A binder for this site on the DUF2442 domain-containing protein from Bacteroidales had to satisfy two kinds of chemistry at once. Acidic side chains on the target's strands lay alongside a stretch of helix rich in leucine and phenylalanine, so charged groups needed partners while neighboring nonpolar surface needed cover.

Target sequence: MNNPKISFENGYIHLTTRDKREGKLPIRLYPRLYNASHEQLQDYYFSPMGIHWPKLDEDLSFEGFFLTENHPKNNSALCKLFFEYPELNLRQVAKSAGLNTTLLQQYVDGHKKPSAERLKQIEEYIHRLGKELSEYCLSAIE

Starting design, a 74-residue minibinder: MRSEEERSFKIAKRFLRQFLEYYKLYYGIKESDSEEVIEEFLKAFSKKNYSGSSYFEERLRREAEEIADEVFDQ

Predicted complex (target, then binder):
């Protein structure tokens, strides 16, 4: 295993460069990796631009691991939420959580800091959604 | 184009899509800003790993609008 290095832990792909910078990407954003076996995930190679799994037909740029690390809004918990869960539509989350869409966008962009009460309000909604999704039964509708 | 060149082109398109997706999320760019991001990607890609074929870059640029449409149509 040469520098750089990657590993798969806690739902993330972790990258460590030769100069010891560390970055991560949520594996769920990449279904062909997410659904792969441990053995398939080890069958990759590096290029100057990224990581390649030819048999899985997936490629990740190195730049992607670090775009979020140095951006000012990267420290926003809400920005990380919408990055890691692209299934979440910002406008719908705002509406369902009782927030103005523009206000939620300002929180995500880092232009405003949500209060602890506001964060709890949003968190309660996403937890409720997650529970409902986990209990949804497609076979009962057939 | 040779099969190796087609694979490189496929990978380049995939990386451009990833680049645009990150800029949309973290920099809040709109589709109207995508041309500037695409040009920055093309410059960086050419410097690092591209074999110098102007046909490759020109072809990627032509398809970049479609990629941007897909990224920003969400």
């Amino acid at each position: 295993m040469n520098n750089p290095k990657i590993s798969f832990e806690n739902g993330y792909i972790h990258l460590t460069t030769r100069d010891k910078r560390e970055g991560k990407l949520p594996i769920r954003l990449y279904p062909r990796l997410y659904n792969a076996s441990h053995e398939q995930l080890q069958d990759y190679y590096f290029s100057p631009m990224g990581i390649h799994w030819p048999k899985l037909d997936e490629d990740l740029s190195f730049e992607g691991f670090f775009l979020t690390e140095n951006h000012p809004k990267n420290n926003s918990a809400l920005c990380k939420l919408f990055f890691e869960y692209p299934e979440l539509n910002l406008r719908q989350v705002a509406k369902s959580a009782g927030l103005n869409t523009t206000l939620l966008q300002q929180y995500v962009d880092g232009h405003k800091k949500p209060s602890a009460e506001r964060l709890k309000q949003i968190e309660e909604y996403i937890h409720r959604l997650g529970k409902e999704l986990s209990e949804y039964c497609l076979s009962a509708i057939e | 184009m040779r099969s190796e060149e087609e694979r490189s082109f496929k990978i380049a398109k995939r990386f451009l899509r990833q680049f645009l997706e990150y800029y949309k999320l973290y920099y809040g760019i709109k589709e109207s800003d995508s041309e500037e991001v695409i040009e920055e990607f093309l410059k960086a890609f050419s410097k690092k790993n591209y074999s110098g074929s102007s046909y490759f870059e020109e072809r990627l640029r032509r398809e970049a609008e479609e990629i941007a449409d897909e990224v920003f149509d969400q």

All structures were computed, and every effect was judged by comparing modelled interfaces, with nothing measured experimentally. Each mutant was built from and compared with the reference, the best design up to that point. Residues belong to the binder unless assigned to the target.

## Y23F

Y23F, in the first helix, was predicted to be neutral. Both rings only grazed target L67, so the hydroxyl seemed to contribute little. The starting design remained the reference.

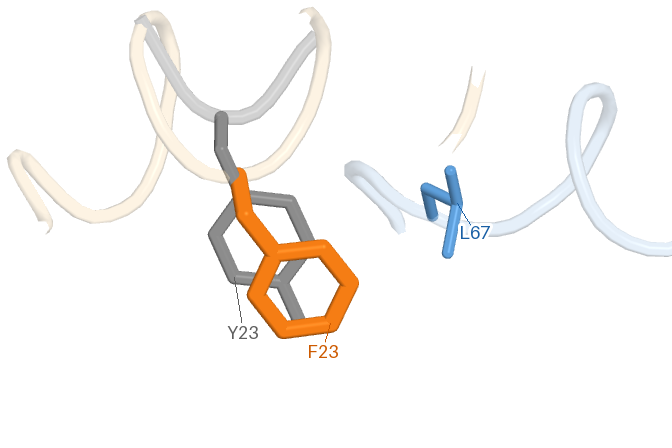
Y23F beside target L67, with the old side chain gray, the new one orange and target residues blue. These views use one predicted model apiece and draw its polar contacts as dashes; the text goes by what most predictions agree on, which may be fewer bonds.

## F19G

Predicted affinity was higher with F19G, which became the reference. The phenylalanine, in the first helix, had rested against target E63, whereas glycine made no persistent contact and nearby Q18 gained one with target L60. Removing a bulky ring from beside a carboxylate may have let the helix settle more favorably.

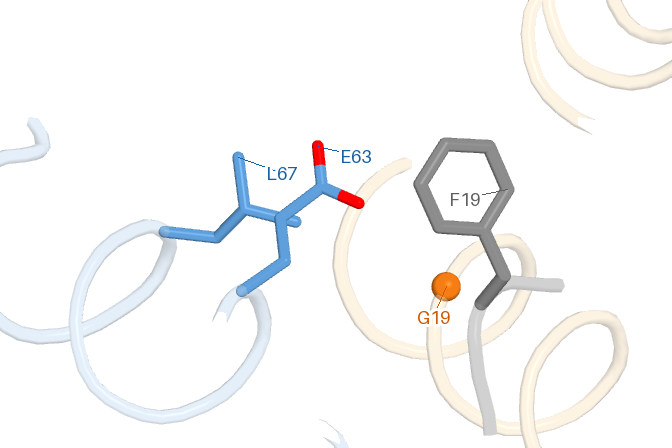
F19G with target E63 and L67.

## I11L

I11L was predicted to be strongly deleterious. Isoleucine had fitted against H52 and D59 on the target's strands, but with leucine the binder could not be placed reliably. Since the two are isomers, side-chain shape probably mattered more here than hydrophobicity.

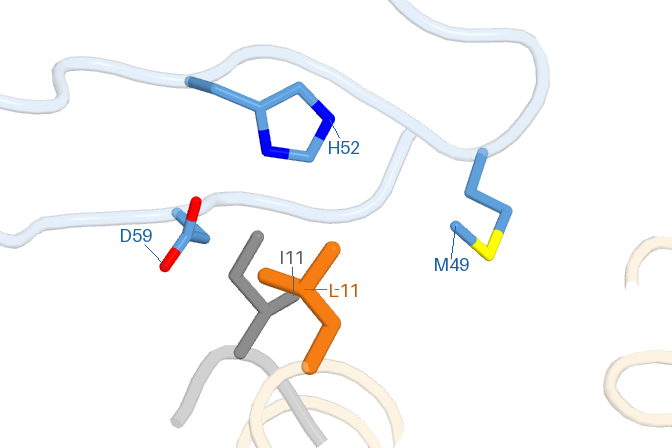
I11L with target M49, H52 and D59.

## Y27M

For Y27M, at the end of the first helix, predicted affinity was lower. Methionine lay against target H71 just as tyrosine had, so the contacts left the loss unexplained.

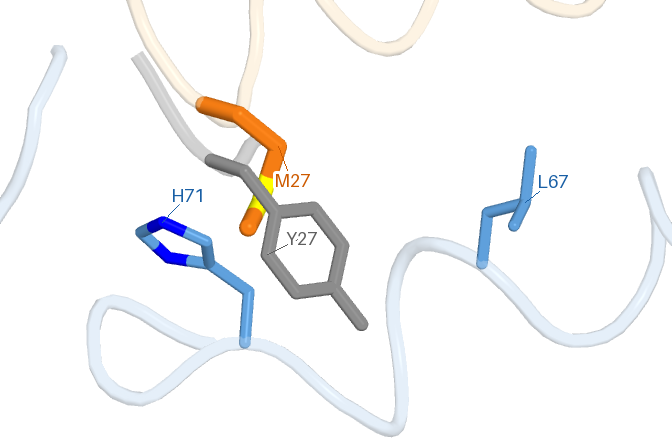
Y27M near target L67 and H71.

## F15K

With F15K, predicted affinity was far lower. The phenylalanine had extended from the first helix across target M49, G50, H52, D59, L60 and S61; the lysine mutant had no dependable binding position. A flexible, charged chain was presumably a poor cover for this broad patch, despite the nearby aspartate.

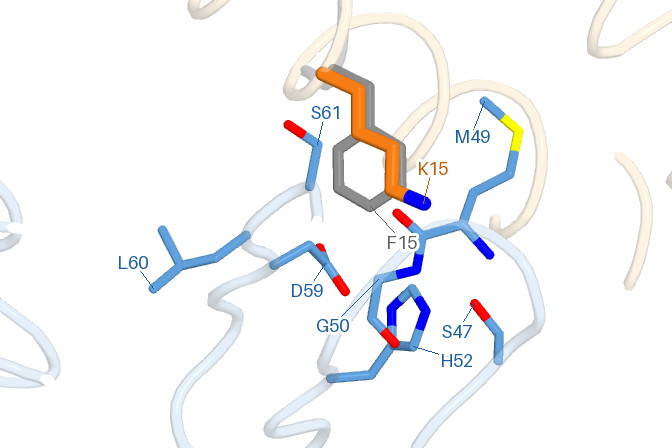
F15K laid onto the earlier design's pose, among target residues including M49, H52, D59 and L60.

## R14L

The mutation R14L was predicted to be highly deleterious. Although close to the like charge of target R32, arginine had formed salt bridges with target D57, E58 and D59 and a hydrogen bond to the D57 backbone. Leucine could supply none of these, which probably explained why its modelled placement was uncertain.

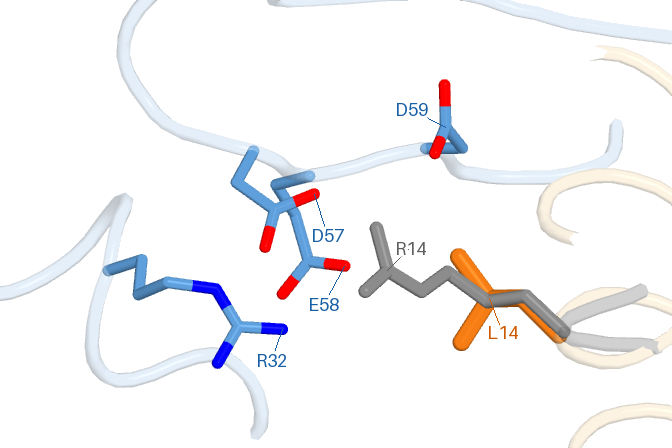
R14L laid onto the earlier design's pose, with target R32, D57, E58 and D59.

## R14Q

R14Q gave a much lower predicted affinity. Glutamine can donate hydrogen bonds but is shorter than arginine and uncharged, and again no reliable complex emerged. Polarity alone appeared insufficient for the target's acidic cluster.

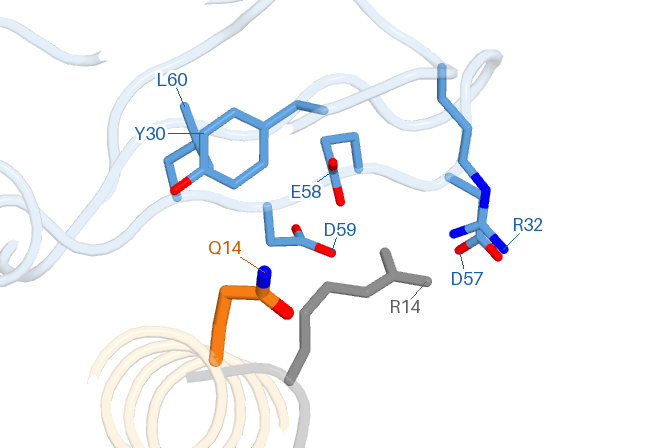
R14Q with target R32 and D57 through L60.

## K48I

In the second helix, K48I left predicted affinity essentially unchanged and was not retained. Lysine had leaned on target M49, and isoleucine touched target P48 as well. Either side chain apparently offered enough hydrocarbon for this contact.

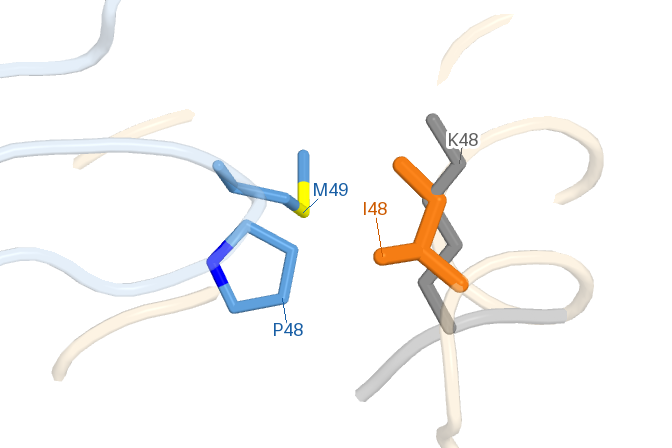
K48I beside target P48 and M49.

## Y22L

Y22L was predicted to be beneficial and joined F19G in the reference. Tyrosine had hydrogen-bonded to target Y30 and contacted target G64, L67 and F83; leucine kept G64 and L67 and reached target L25. Q18 now met target Y30 but lost its bond to the target S61 backbone, while Y26 and Y27 lost contact with target C79 and H71, respectively. A compact aliphatic group may have suited this largely nonpolar hollow well enough to outweigh those losses.

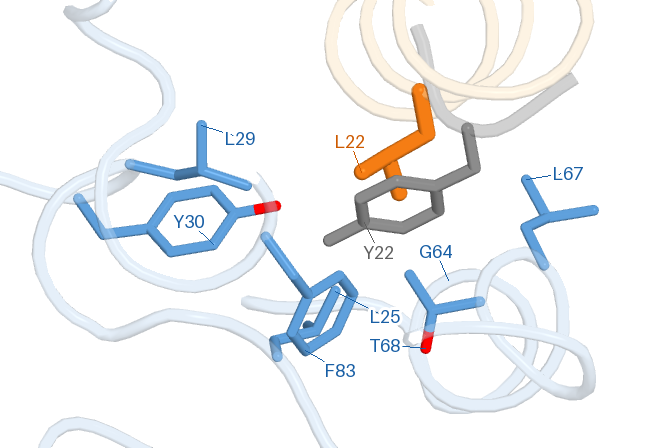
Y22L among target residues including L25, Y30, G64, L67 and F83.

## Y26Q

Predicted affinity was lower for Y26Q. Tyrosine, late in the first helix, had lain against target T68, H71 and F83. Glutamine retained T68 and F83 and bonded to H71 through its own backbone, and Y27 regained contact with that histidine. The smaller, polar amide probably covered this surface less well than the ring.

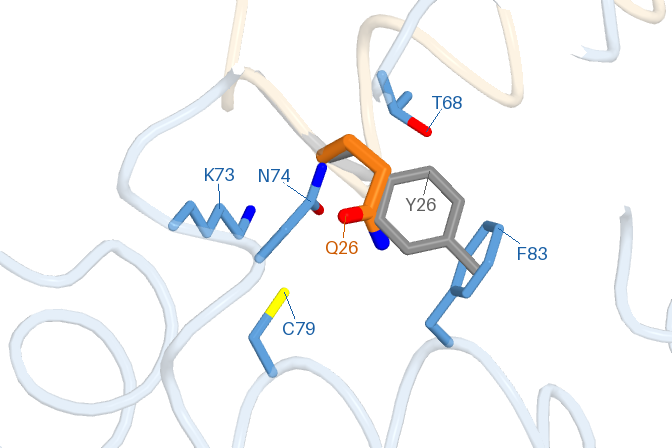
Y26Q with the old binder laid onto the new pose, near target T68, K73, C79 and F83.

## I11T and G19L

Together, I11T and G19L were predicted to be neutral, and neither was kept. Threonine only brushed target H52, where isoleucine had engaged both H52 and D59, while leucine reached target E63, which glycine had not. Q18 exchanged its hydrogen bond to the target D59 backbone for bonds to target S61, and Y27 met target H71. R7 lost its bond to target Y45, and R14 its salt bridge to target E58. Threonine shares the β-branching of isoleucine, which might explain why it was tolerated when leucine at position 11 was not, although the two mutations could also have offset each other.

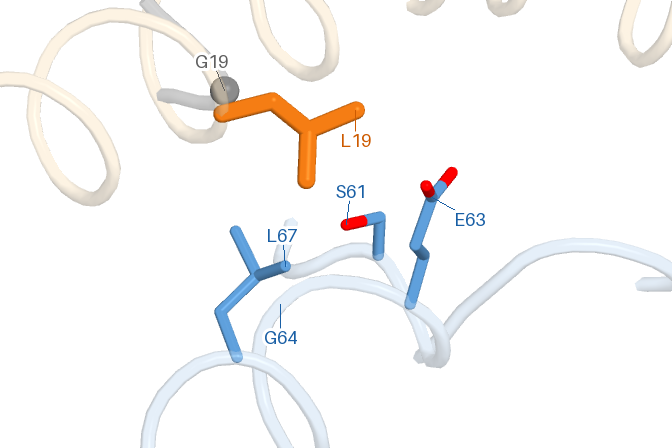
G19L near target S61, E63, G64 and L67.

## F9L and F45L

The pair F9L and F45L gave a higher predicted affinity, and both entered the reference. Position 9, in the first helix, had no lasting target contact before or after, and position 45, in the second, touched target M49 with either residue. The gains lay elsewhere: L25 reached target P86, Y27 target H71 and Y50 target M49, although Q18 left target L60. Smaller side chains may have adjusted how the binder's helices sat together, but neither mutation could be credited alone.

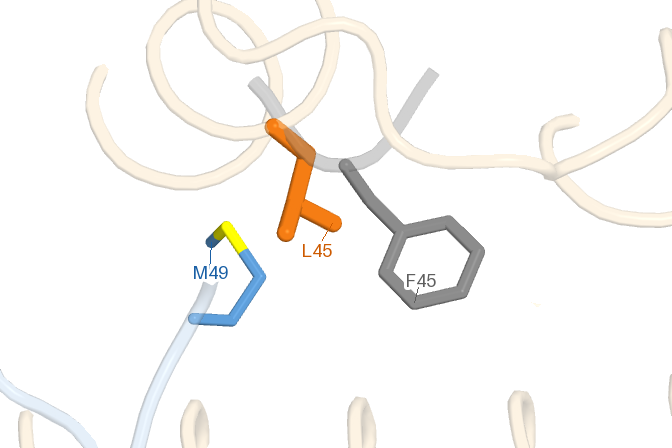
F45L beside target M49.

## K10H and R14Y

Combining K10H with R14Y was predicted to be severely deleterious. K10 had formed a salt bridge with target D57, next to those of R14, and the mutant could not be positioned with any certainty. Loss of positive charge opposite the acidic cluster was the likely cause. Other replacements of R14 had been as damaging alone, so the contribution of K10H remained unknown.

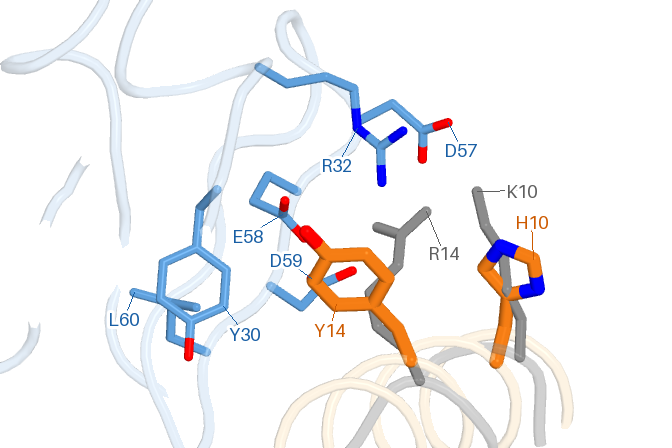
K10H and R14Y laid onto the earlier design's pose, with target residues including R32, D57, E58 and D59.

## F41W

F41W, in the second helix, lowered predicted affinity. Neither ring made a sustained contact with the target, yet L25 lost target P86 and Y50 lost target M49, while the Y26 backbone gained a bond to target H71. The larger indole may have acted indirectly by disturbing the binder's own packing.

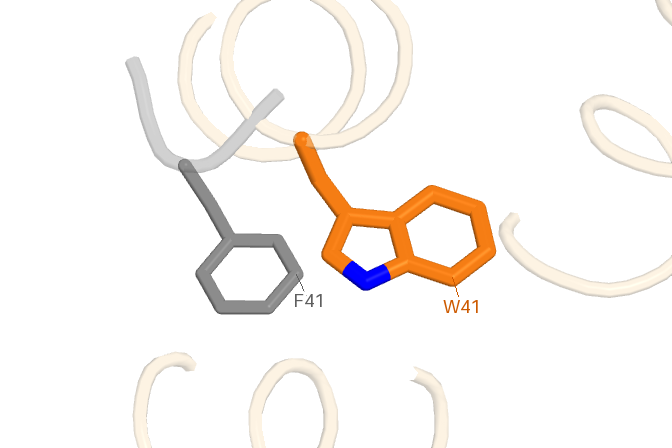
F41W, with no target residue close enough to be drawn.

## Q18V

Predicted affinity was far lower with Q18V. Glutamine had reached from the middle of the first helix to touch target Y30 and hydrogen-bond to target E58 and the D59 backbone. The valine mutant lacked a trustworthy binding arrangement, plausibly because a short, nonpolar side chain could not serve those polar groups.

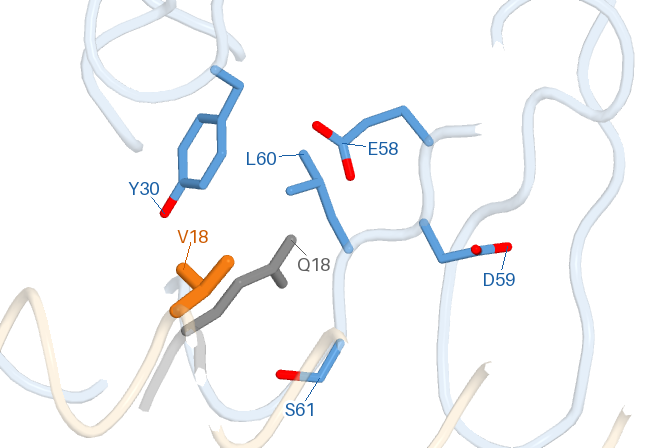
Q18V laid onto the earlier design's pose, with target Y30 and E58 through S61.

## Y27K

The effect of Y27K was predicted to be neutral, and the reference stood. Tyrosine had contacted target L67 and H71 and bonded to the L67 backbone; lysine kept only the nonpolar contact with L67. The Y26 backbone gained a bond to target H71, and L25 lost target P86. A ring therefore seemed dispensable here, though it was unclear why lysine was tolerated when methionine, in an earlier reference, was not.

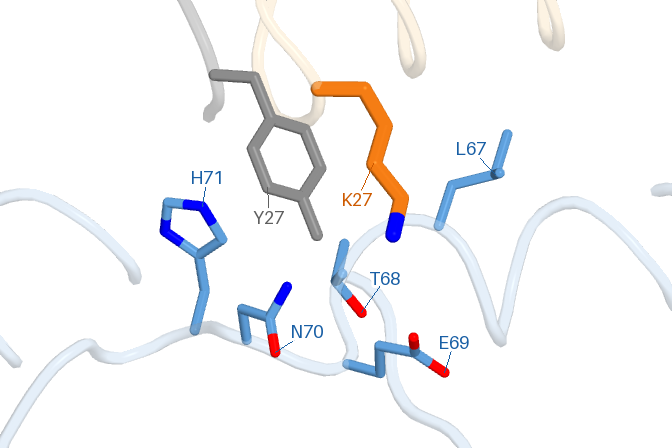
Y27K beside target L67 through H71.

## F15H

F15H was predicted to be strongly deleterious. Phenylalanine had covered target M49, D59, L60 and S61, whereas histidine yielded no well-defined complex. A smaller, polar ring apparently could not provide the same hydrophobic surface.

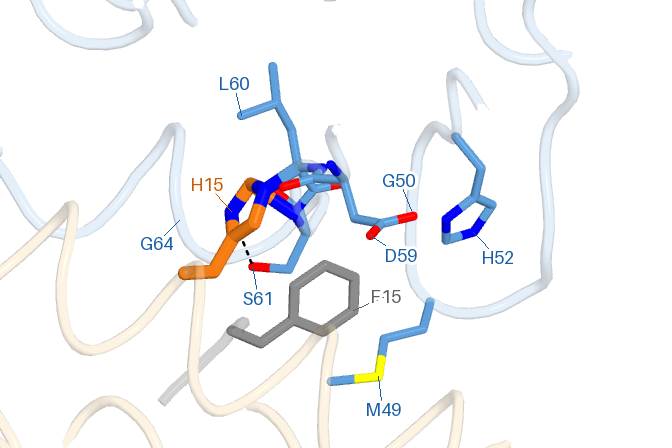
F15H among target residues including M49, H52, D59, L60 and S61.

## F15L

For F15L, predicted affinity was lower. Leucine kept target D59, L60 and S61 but no longer reached target M49. K48 gained a contact and a hydrogen bond with target P48, while L25 lost target P86. The penalty was milder than with lysine or histidine, suggesting that position 15 needed hydrophobicity first and the reach of phenylalanine second.

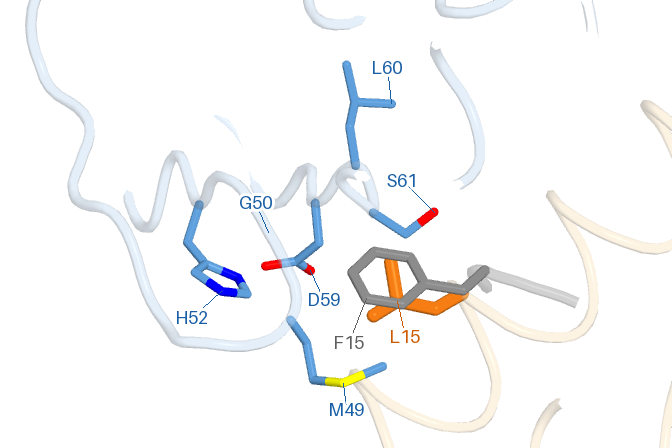
F15L among target residues including M49, D59, L60 and S61.

## The resulting design and its site

The best design carried F9L, F19G, Y22L and F45L. Its interface was modelled with confidence, and its predicted affinity was far higher than that of the starting design.

Final sequence: MRSEEERSLKIAKRFLRQGLELYKLYYGIKESDSEEVIEEFLKALSKKNYSGSSYFEERLRREAEEIADEVFDQ

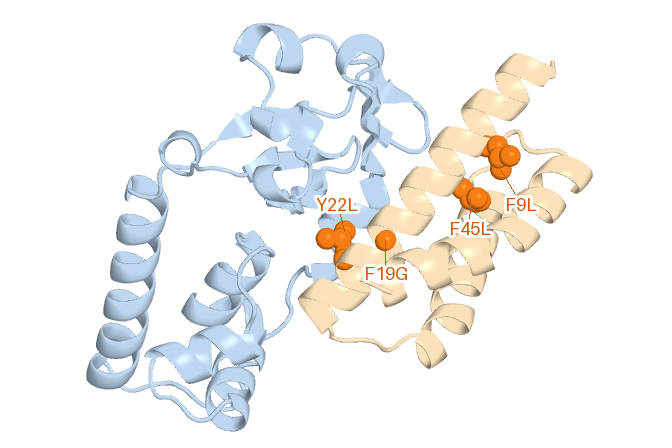
The final complex, with the target pale blue, the binder pale orange and side chains that differ from the start as orange spheres.

The predictions favored an interface carried by the binder's first helix. Against the target's strands, they called for arginine at 14 to meet D57, E58 and D59, phenylalanine at 15 to span M49 through to L60 and S61, and a hydrogen-bonding glutamine at 18. Isoleucine suited position 11, possibly through its β-branching. R7 and K10 added polar contacts but were never tested alone.

Along the target's helices, the predictions preferred leucine to tyrosine at 22 and tyrosine to glutamine at 26. Glycine was favored over phenylalanine at 19, as was the leucine pair at 9 and 45, while positions 23 and 48 accepted the alternatives tried. The changes to avoid, by these predictions, were an uncharged residue at 14, a polar or smaller one at 15, valine at 18, leucine at 11, methionine at 27 and tryptophan at 41.